The target is a helix-turn-helix protein from Cyclobacteriaceae.

Target sequence: MGQFKNIEFLKLVGSRIESIRKSKNLTHEILAERMDLNDVRQIGRVINAETNFSTSEIYRFSMALGVQPKELFDFEIDLKTDFNKTSE

Starting minibinder: DDEEEIAILKQYYDSVYQLYQEFQQEIANGEVDADDEASVQEFLDDMQEVMERLLERIERIIEEMQQ

This is the structural model for those sequences.
Amino acid sequence: MGQFKNIEFLKLVGSRIESIRKSKNLTHEILAERMDLNDVRQIGRVINAETNFSTSEIYRFSMALGVQPKELFDFEIDLKTDFNKTSE
Amino acid sequence: DDEEEIAILKQYYDSVYQLYQEFQQEIANGEVDADDEASVQEFLDDMQEVMERLLERIERIIEEMQQ
Repeated sequence: MGQFKNIEFLKLVGSRIESIRKSKNLTHEILAERMDLNDVRQIGRVINAETNFSTSEIYRFSMALGVQPKELFDFEIDLKTDFNKTSE
Repeated sequence: DDEEEIAILKQYYDSVYQLYQEFQQEIANGEVDADDEASVQEFLDDMQEVMERLLERIERIIEEMQQ
């Protein structure tokens, strides 16, 4: 279903965006400016998964944050932290 | 629960695949800035990598269940 995306998945992506934004000390206003958005509130809507945001928006978020796109999907399932902590 | 983990991973795979198809459509519609084609292609490649890693994780769980 193109209209209905997995809301829990979108929440994870939004949480990832927020975590990176905070770690880089970026405001919603700065992100909106980098993304050429007229409405800063769209940043909050995406971060909180309040809209069914588009893939092109995710792409623009990765550019505005200065990260590889796969970092936006780098949550619990990828388990990179577990690999780095391997104790065998 | 391994069966529950597989179901969740399949849902995430489907979600990424849906986003991947949508992005290809947005590119075809001219809704993505084409001036940076290398970045667009890298984004597509990253989404495919995410999907491949989800499948690999599912395969490892299934293999472990068979032991």

All structures and effects on binding described here were computed, not measured.

## Variant 1

The binder edits were valine 16 to threonine, glutamine 18 to phenylalanine and leucine 19 to phenylalanine. Val16 had packed against target Phe9, Gln18 had grazed target residues 3 to 5, and Leu19 had nestled among target Lys5, Phe9, Thr55, Ile58 and Phe73. The variant greatly underperformed the starting design in silico. No reliable pose emerged, but added bulk or polarity may have disturbed a closely fitted hydrophobic patch.

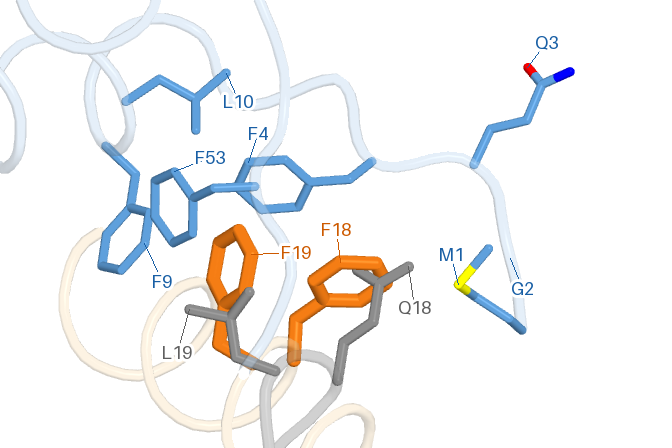
Leucine 19 and glutamine 18 to phenylalanine near target Gln3, Phe4, Phe9 and Phe53, with old side chains gray, new ones orange and target residues blue. The close-ups each come from a single predicted structure, whose polar contacts are dashed; the description keeps to bonds found in a majority of the models.

## Variant 2

Serine 15 to aspartate, aspartate 36 to glutamate and arginine 60 to tyrosine came next. Ser15 had rested on target Phe9, Asp36 had brushed target Tyr59, and Arg60 had no lasting contact. Predicted binding was sharply reduced. The placement was uncertain, though a carboxylate against the target's Phe9 ring could have been costly.

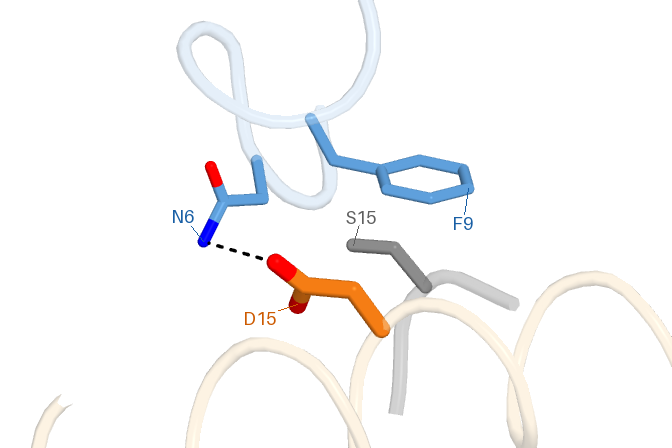
Serine 15 to aspartate beside target Asn6 and Phe9.

## Variant 3

This variant combined tyrosine 12 to tryptophan, glutamate 42 to arginine and methionine 65 to isoleucine. Tyr12 had packed against target Leu12 and Phe75, Glu42 had hydrogen-bonded to target Gln68, and Met65 lay outside the interface. It ranked higher and became the incumbent. Trp12 kept the tyrosine's partners and added target Phe9 and Ile77, while Arg42 gave up the hydrogen bond. The larger ring plausibly covered more hydrophobic surface, although its effect was not isolated.

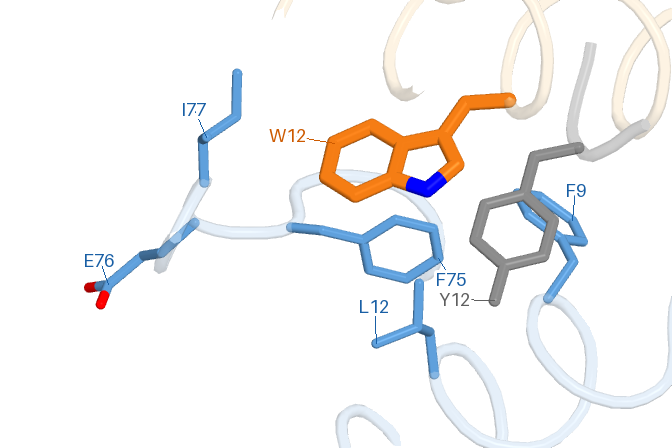
Tyrosine 12 to tryptophan among target Phe9, Leu12, Phe75 and Ile77.

## Variant 4

The edits were aspartate 1 to serine, glutamine 11 to alanine and glutamine 18 to glycine. The old residues had only skimmed the target, at Leu79, Asn6 and Phe4/Lys5 respectively. The variant ranked far below the incumbent. Binder Trp12 lost target Phe9, and binder Glu22 lost its bond to the target's Thr55 backbone. The edited residues' own contacts explained little; glycine may have destabilized the first helix.

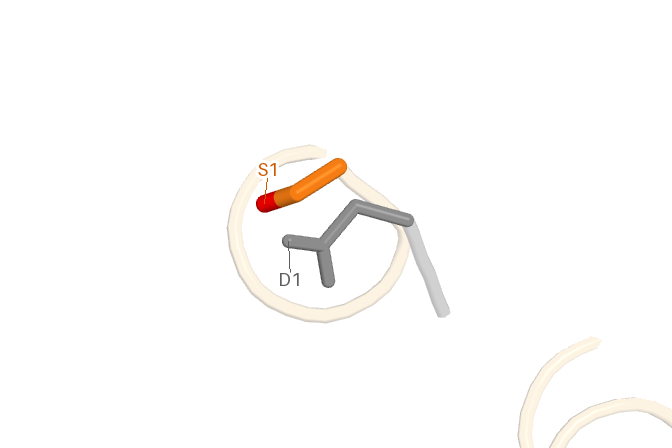
Aspartate 1 to serine, with no target residue close enough to draw.

## Variant 5

Aspartate 36 to asparagine was paired with leucine 54 to tryptophan. Asp36 had lain at the edge of target Tyr59, and Leu54 had made no persistent contact. Predicted binding improved, and both edits were kept. Trp54 reached target Phe73 and Phe75, while Asn36 remained peripheral and binder Ser39 lost its bond to target Tyr59. The indole probably bridged a gap to the aromatic patch that leucine could not span.

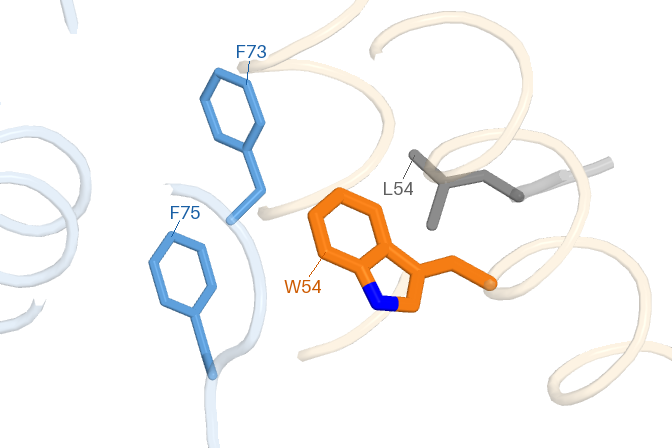
Leucine 54 to tryptophan beside target Phe73 and Phe75.

## Variant 6

Valine 16 to alanine, glutamate 22 to aspartate and phenylalanine 23 to tyrosine were tried together. Val16 had touched target Phe9 and Phe73, and Phe23 target Thr55, Ser56 and Tyr59. Glu22 had formed a salt bridge with target Lys5 and hydrogen bonds with the side chain and backbone of target Thr55. The combination was predicted to impair binding severely. Ala16 retained only target Phe9, Tyr23 only target Thr55, and Asp22 nothing steady. Aspartate was probably too short to reach the glutamate's partners.

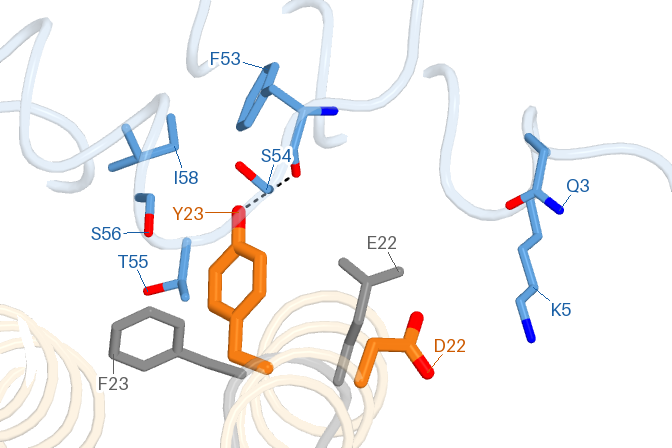
Phenylalanine 23 to tyrosine and glutamate 22 to aspartate near target Lys5, Thr55 and Ser56.

## Variant 7

The edits were glutamine 11 to phenylalanine, aspartate 35 to serine and serine 39 to glycine. Gln11 had grazed target Asn6 and Glu8, Asp35 had no stable partner, and Ser39 had leaned on target Tyr59. This design outperformed the incumbent in silico and replaced it. Phe11 packed against target Asn6, Glu8 and Phe9, Gly39 scarcely met target Tyr59, and binder Glu26 gained a hydrogen bond to target Ser54. Extra packing may have helped, as might removing an acidic residue.

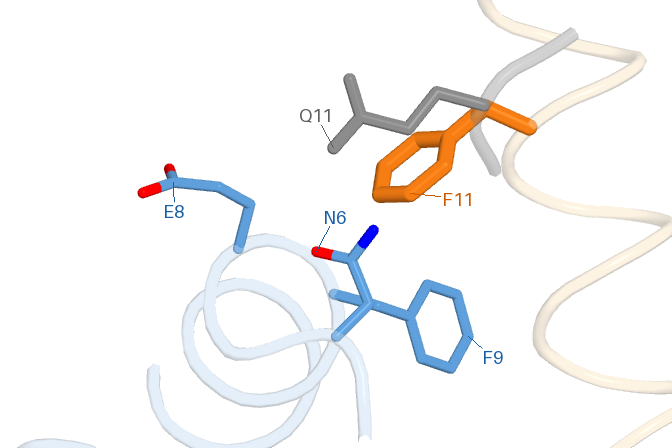
Glutamine 11 to phenylalanine beside target Asn6, Glu8 and Phe9.

## Variant 8

Tryptophan 12 to phenylalanine accompanied valine 40 to arginine. Trp12 had spanned target Phe9, Leu12, Phe75, Glu76 and Ile77, and Val40 had packed against target Tyr59. The variant ranked much lower. Phe12 picked up target Leu79 but lost Phe9, Glu76 and Ile77, and Arg40 hardly touched target Tyr59. Both the smaller ring and a charge in place of valine could have weakened hydrophobic packing.

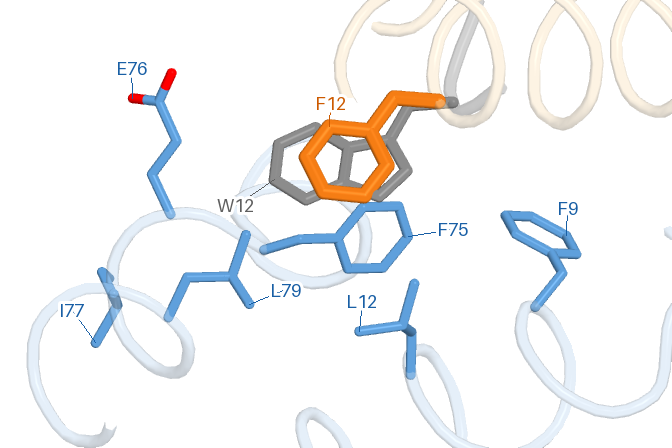
Tryptophan 12 to phenylalanine near target Phe9, Leu12, Phe75 and Ile77.

## Variant 9

Here the edits were glutamine 18 to leucine and glutamate 22 to serine. Gln18 had brushed target Gln3 and Phe4, while Glu22 had bonded to target Lys5 and Thr55. Predicted binding fell steeply. Leu18 found no partner, Ser22 only grazed target Thr55, and binder Glu26 lost its bond to target Ser54. Serine probably lacked the charge and reach to sustain this polar network.

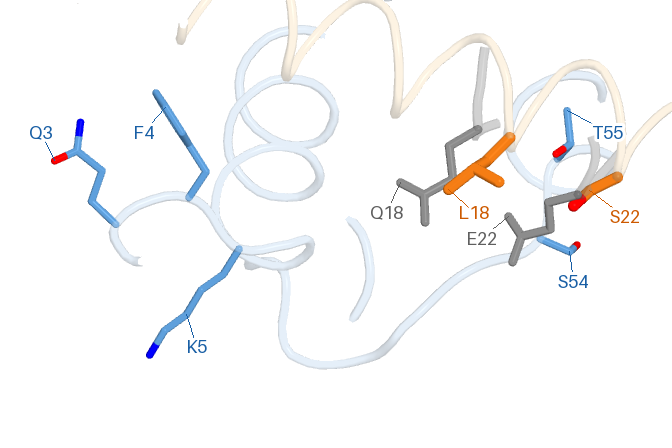
Glutamate 22 to serine and glutamine 18 to leucine near target Phe4, Lys5 and Thr55.

## Variant 10

This variant carried valine 40 to isoleucine, methionine 47 to leucine and glutamate 56 to alanine. Val40 had touched target Tyr59, Met47 target Phe73, and Glu56 nothing consistently. Predicted binding was essentially unchanged, so the incumbent stayed. Leu47 still met target Phe73, while Ile40 sat more loosely against target Tyr59. These sites apparently tolerated similar hydrophobic side chains.

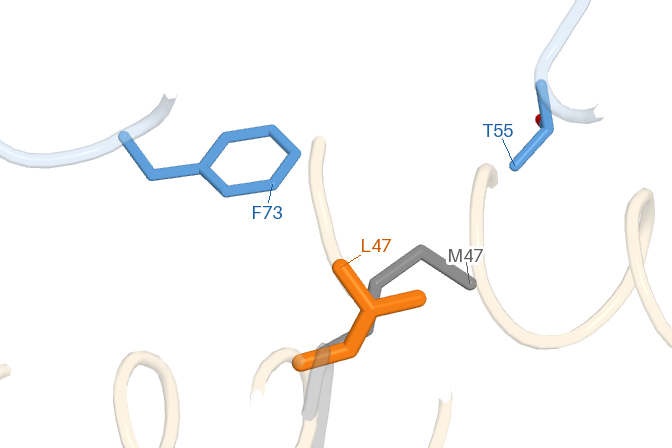
Methionine 47 to leucine near target Thr55 and Phe73.

## Variant 11

Isoleucine 8 to glutamine, phenylalanine 11 to glutamine and glutamate 31 to alanine followed. Ile8 had packed against target Ile77 and Phe11 against target Asn6, Glu8 and Phe9, while Glu31 had skimmed target Ser56. The variant ranked about level with the incumbent and was not adopted. Gln8 lost its contact, but Gln11 hydrogen-bonded to target Asn6 and binder Arg57 formed a salt bridge with target Glu76. Polar contacts may have offset the lost packing, suggesting that Phe11 was not essential.

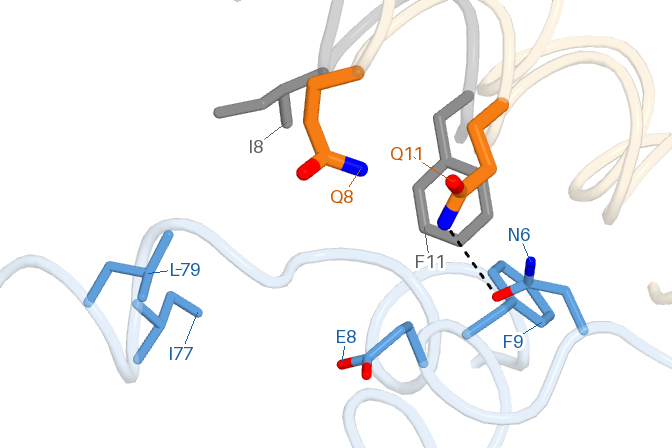
Phenylalanine 11 and isoleucine 8 to glutamine near target Asn6, Glu8, Phe9 and Ile77.

## Variant 12

Serine 15 to leucine was combined with phenylalanine 23 to tyrosine. Ser15 had sat against target Phe9, and Phe23 against target Thr55, Ser56 and Tyr59. The pair underperformed badly in silico. Leu15 touched target Asn6 and Phe9, but binder Phe11 lost target Glu8 and Phe9, perhaps through crowding. As in variant 6, Tyr23 missed target Tyr59, suggesting that its hydroxyl fitted poorly.

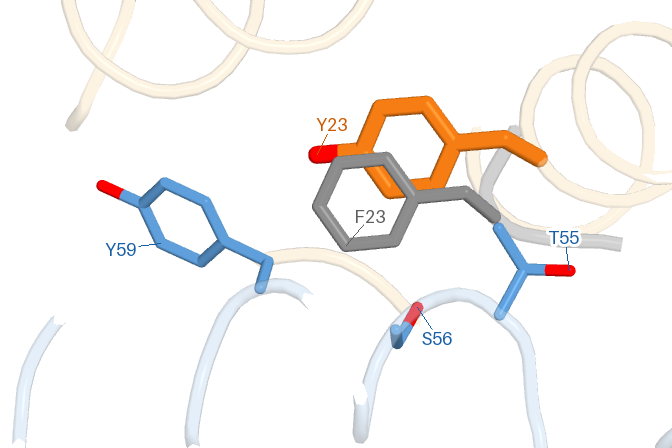
Phenylalanine 23 to tyrosine beside target Thr55, Ser56 and Tyr59.

## Variant 13

The edits were isoleucine 8 to tryptophan, glutamate 22 to tyrosine and glutamate 49 to aspartate. Ile8 had contacted target Ile77, Glu22 target Lys5 and Thr55, and Glu49 had formed a salt bridge with target Lys70. The result ranked far lower. No dependable pose was available to explain this, although losing the carboxylate at binder position 22 was a plausible contributor.

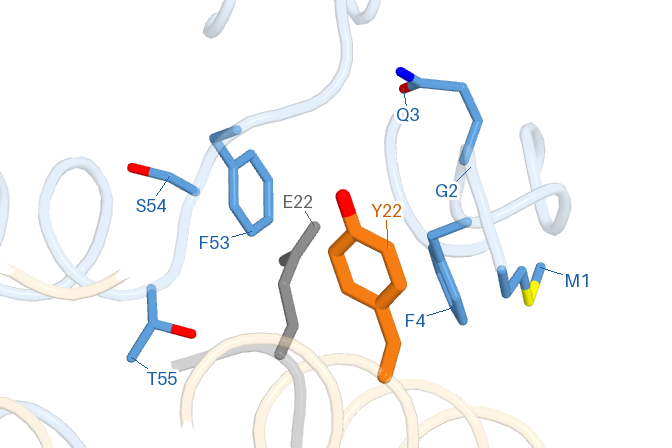
Glutamate 22 to tyrosine near target Phe4, Phe53, Ser54 and Thr55.

## Variant 14

Leucine 19 to phenylalanine returned, now with glutamate 22 to lysine. Leu19 had occupied the patch around target Phe9, Ile58 and Phe73, with a backbone bond to target Thr55, and Glu22 had paired with target Lys5 and Thr55. Predicted binding was greatly reduced. The binder shifted: Phe19 lay among target Phe4, Phe9, Phe53 and Phe73, and Lys22 merely grazed target residues 52 to 55. The ring may have been too bulky, and lysine replaced an attraction to target Lys5 with possible repulsion.

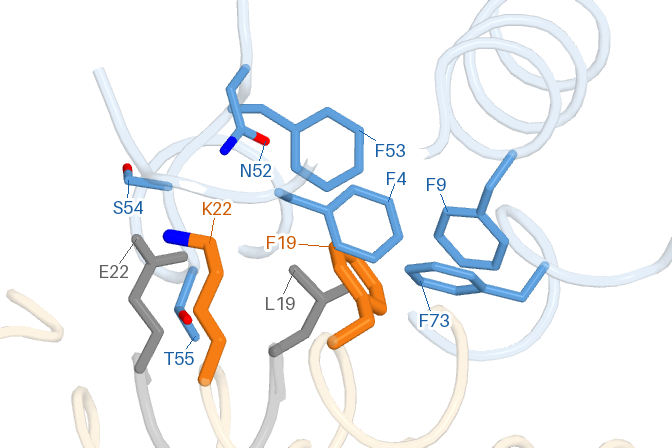
Leucine 19 to phenylalanine and glutamate 22 to lysine near target Phe9, Phe53, Thr55 and Phe73.

## Variant 15

This variant introduced glutamate 26 to lysine, arginine 42 to methionine and arginine 57 to proline. Glu26 had hydrogen-bonded to target Ser54 and Ser56, Arg42 had packed against target Pro69, and Arg57 had brushed target Ile77. The edits were predicted to impair binding heavily. Met42 added target Gln68, but Lys26 lost the hydrogen bonds and binder Glu22 lost its salt bridge. Lysine could not accept those bonds, and proline may also have distorted the second helix.

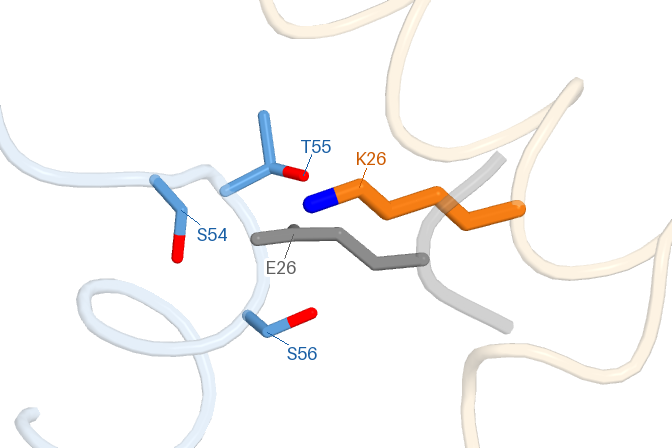
Glutamate 26 to lysine beside target Ser54, Thr55 and Ser56.

## Variant 16

Asparagine 36 to threonine came with arginine 57 to phenylalanine. In the incumbent, Asn36 had hydrogen-bonded to target Tyr59 and Arg57 had lightly touched target Ile77. The variant ranked far lower. The pose moved, and neither new residue held a target contact. Losing the loop's hydrogen bond may have mattered, but the contacts did not clearly account for so large a drop.

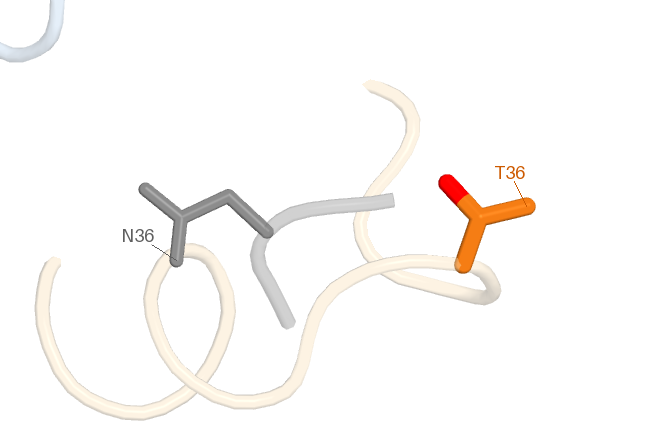
Asparagine 36 to threonine, with the old binder laid onto the new pose and no target residue close enough to draw.

## The final design

Variant 7, which accumulated the edits of variants 3, 5 and 7, was best overall. It ranked far above the starting design and had a confidently predicted interface.

Final sequence: DDEEEIAILKFWYDSVYQLYQEFQQEIANGEVDASNEAGVQRFLDDMQEVMERWLERIERIIEEIQQ

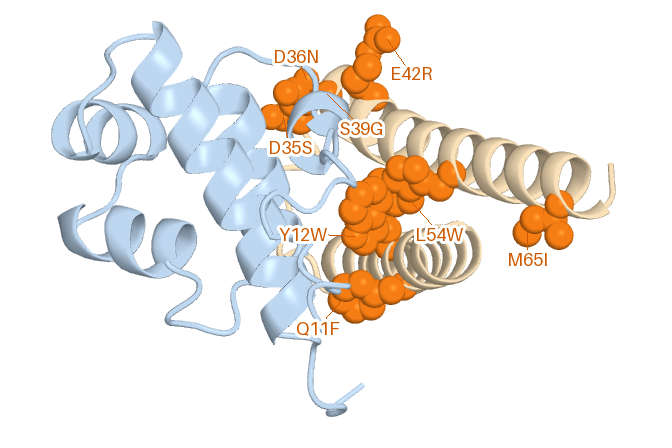
The final complex, with the target pale blue, the binder pale orange and side chains that differ from the start as orange spheres.

The predictions favored broad hydrophobic coverage of target Phe9, Leu12, Ile58, Phe73 and Phe75. On the binder, that meant tryptophans at 12 and 54, compact Val16 and Leu19, and methionine or leucine at 47. Binder Phe23, Phe43 and Val40 covered target Tyr59, with Asn36 supplying a hydrogen bond.

They also favored acidic binder residues beside this core: Glu22 for target Lys5 and Thr55, Glu26 for target Ser54 and Ser56, and Asp46 and Glu49 for target Lys70. Every variant that replaced Glu22 ranked far lower. Binder positions 8 and 11 appeared more flexible in what they accepted.

Because edits always came in groups, individual penalties remained inferences. On the binder, the predictions argued against replacing Glu22 or Glu26, enlarging Ser15 or Leu19, shrinking Trp12, adding a hydroxyl to Phe23, charging position 40, or placing glycine at 18 or proline at 57 within the helices.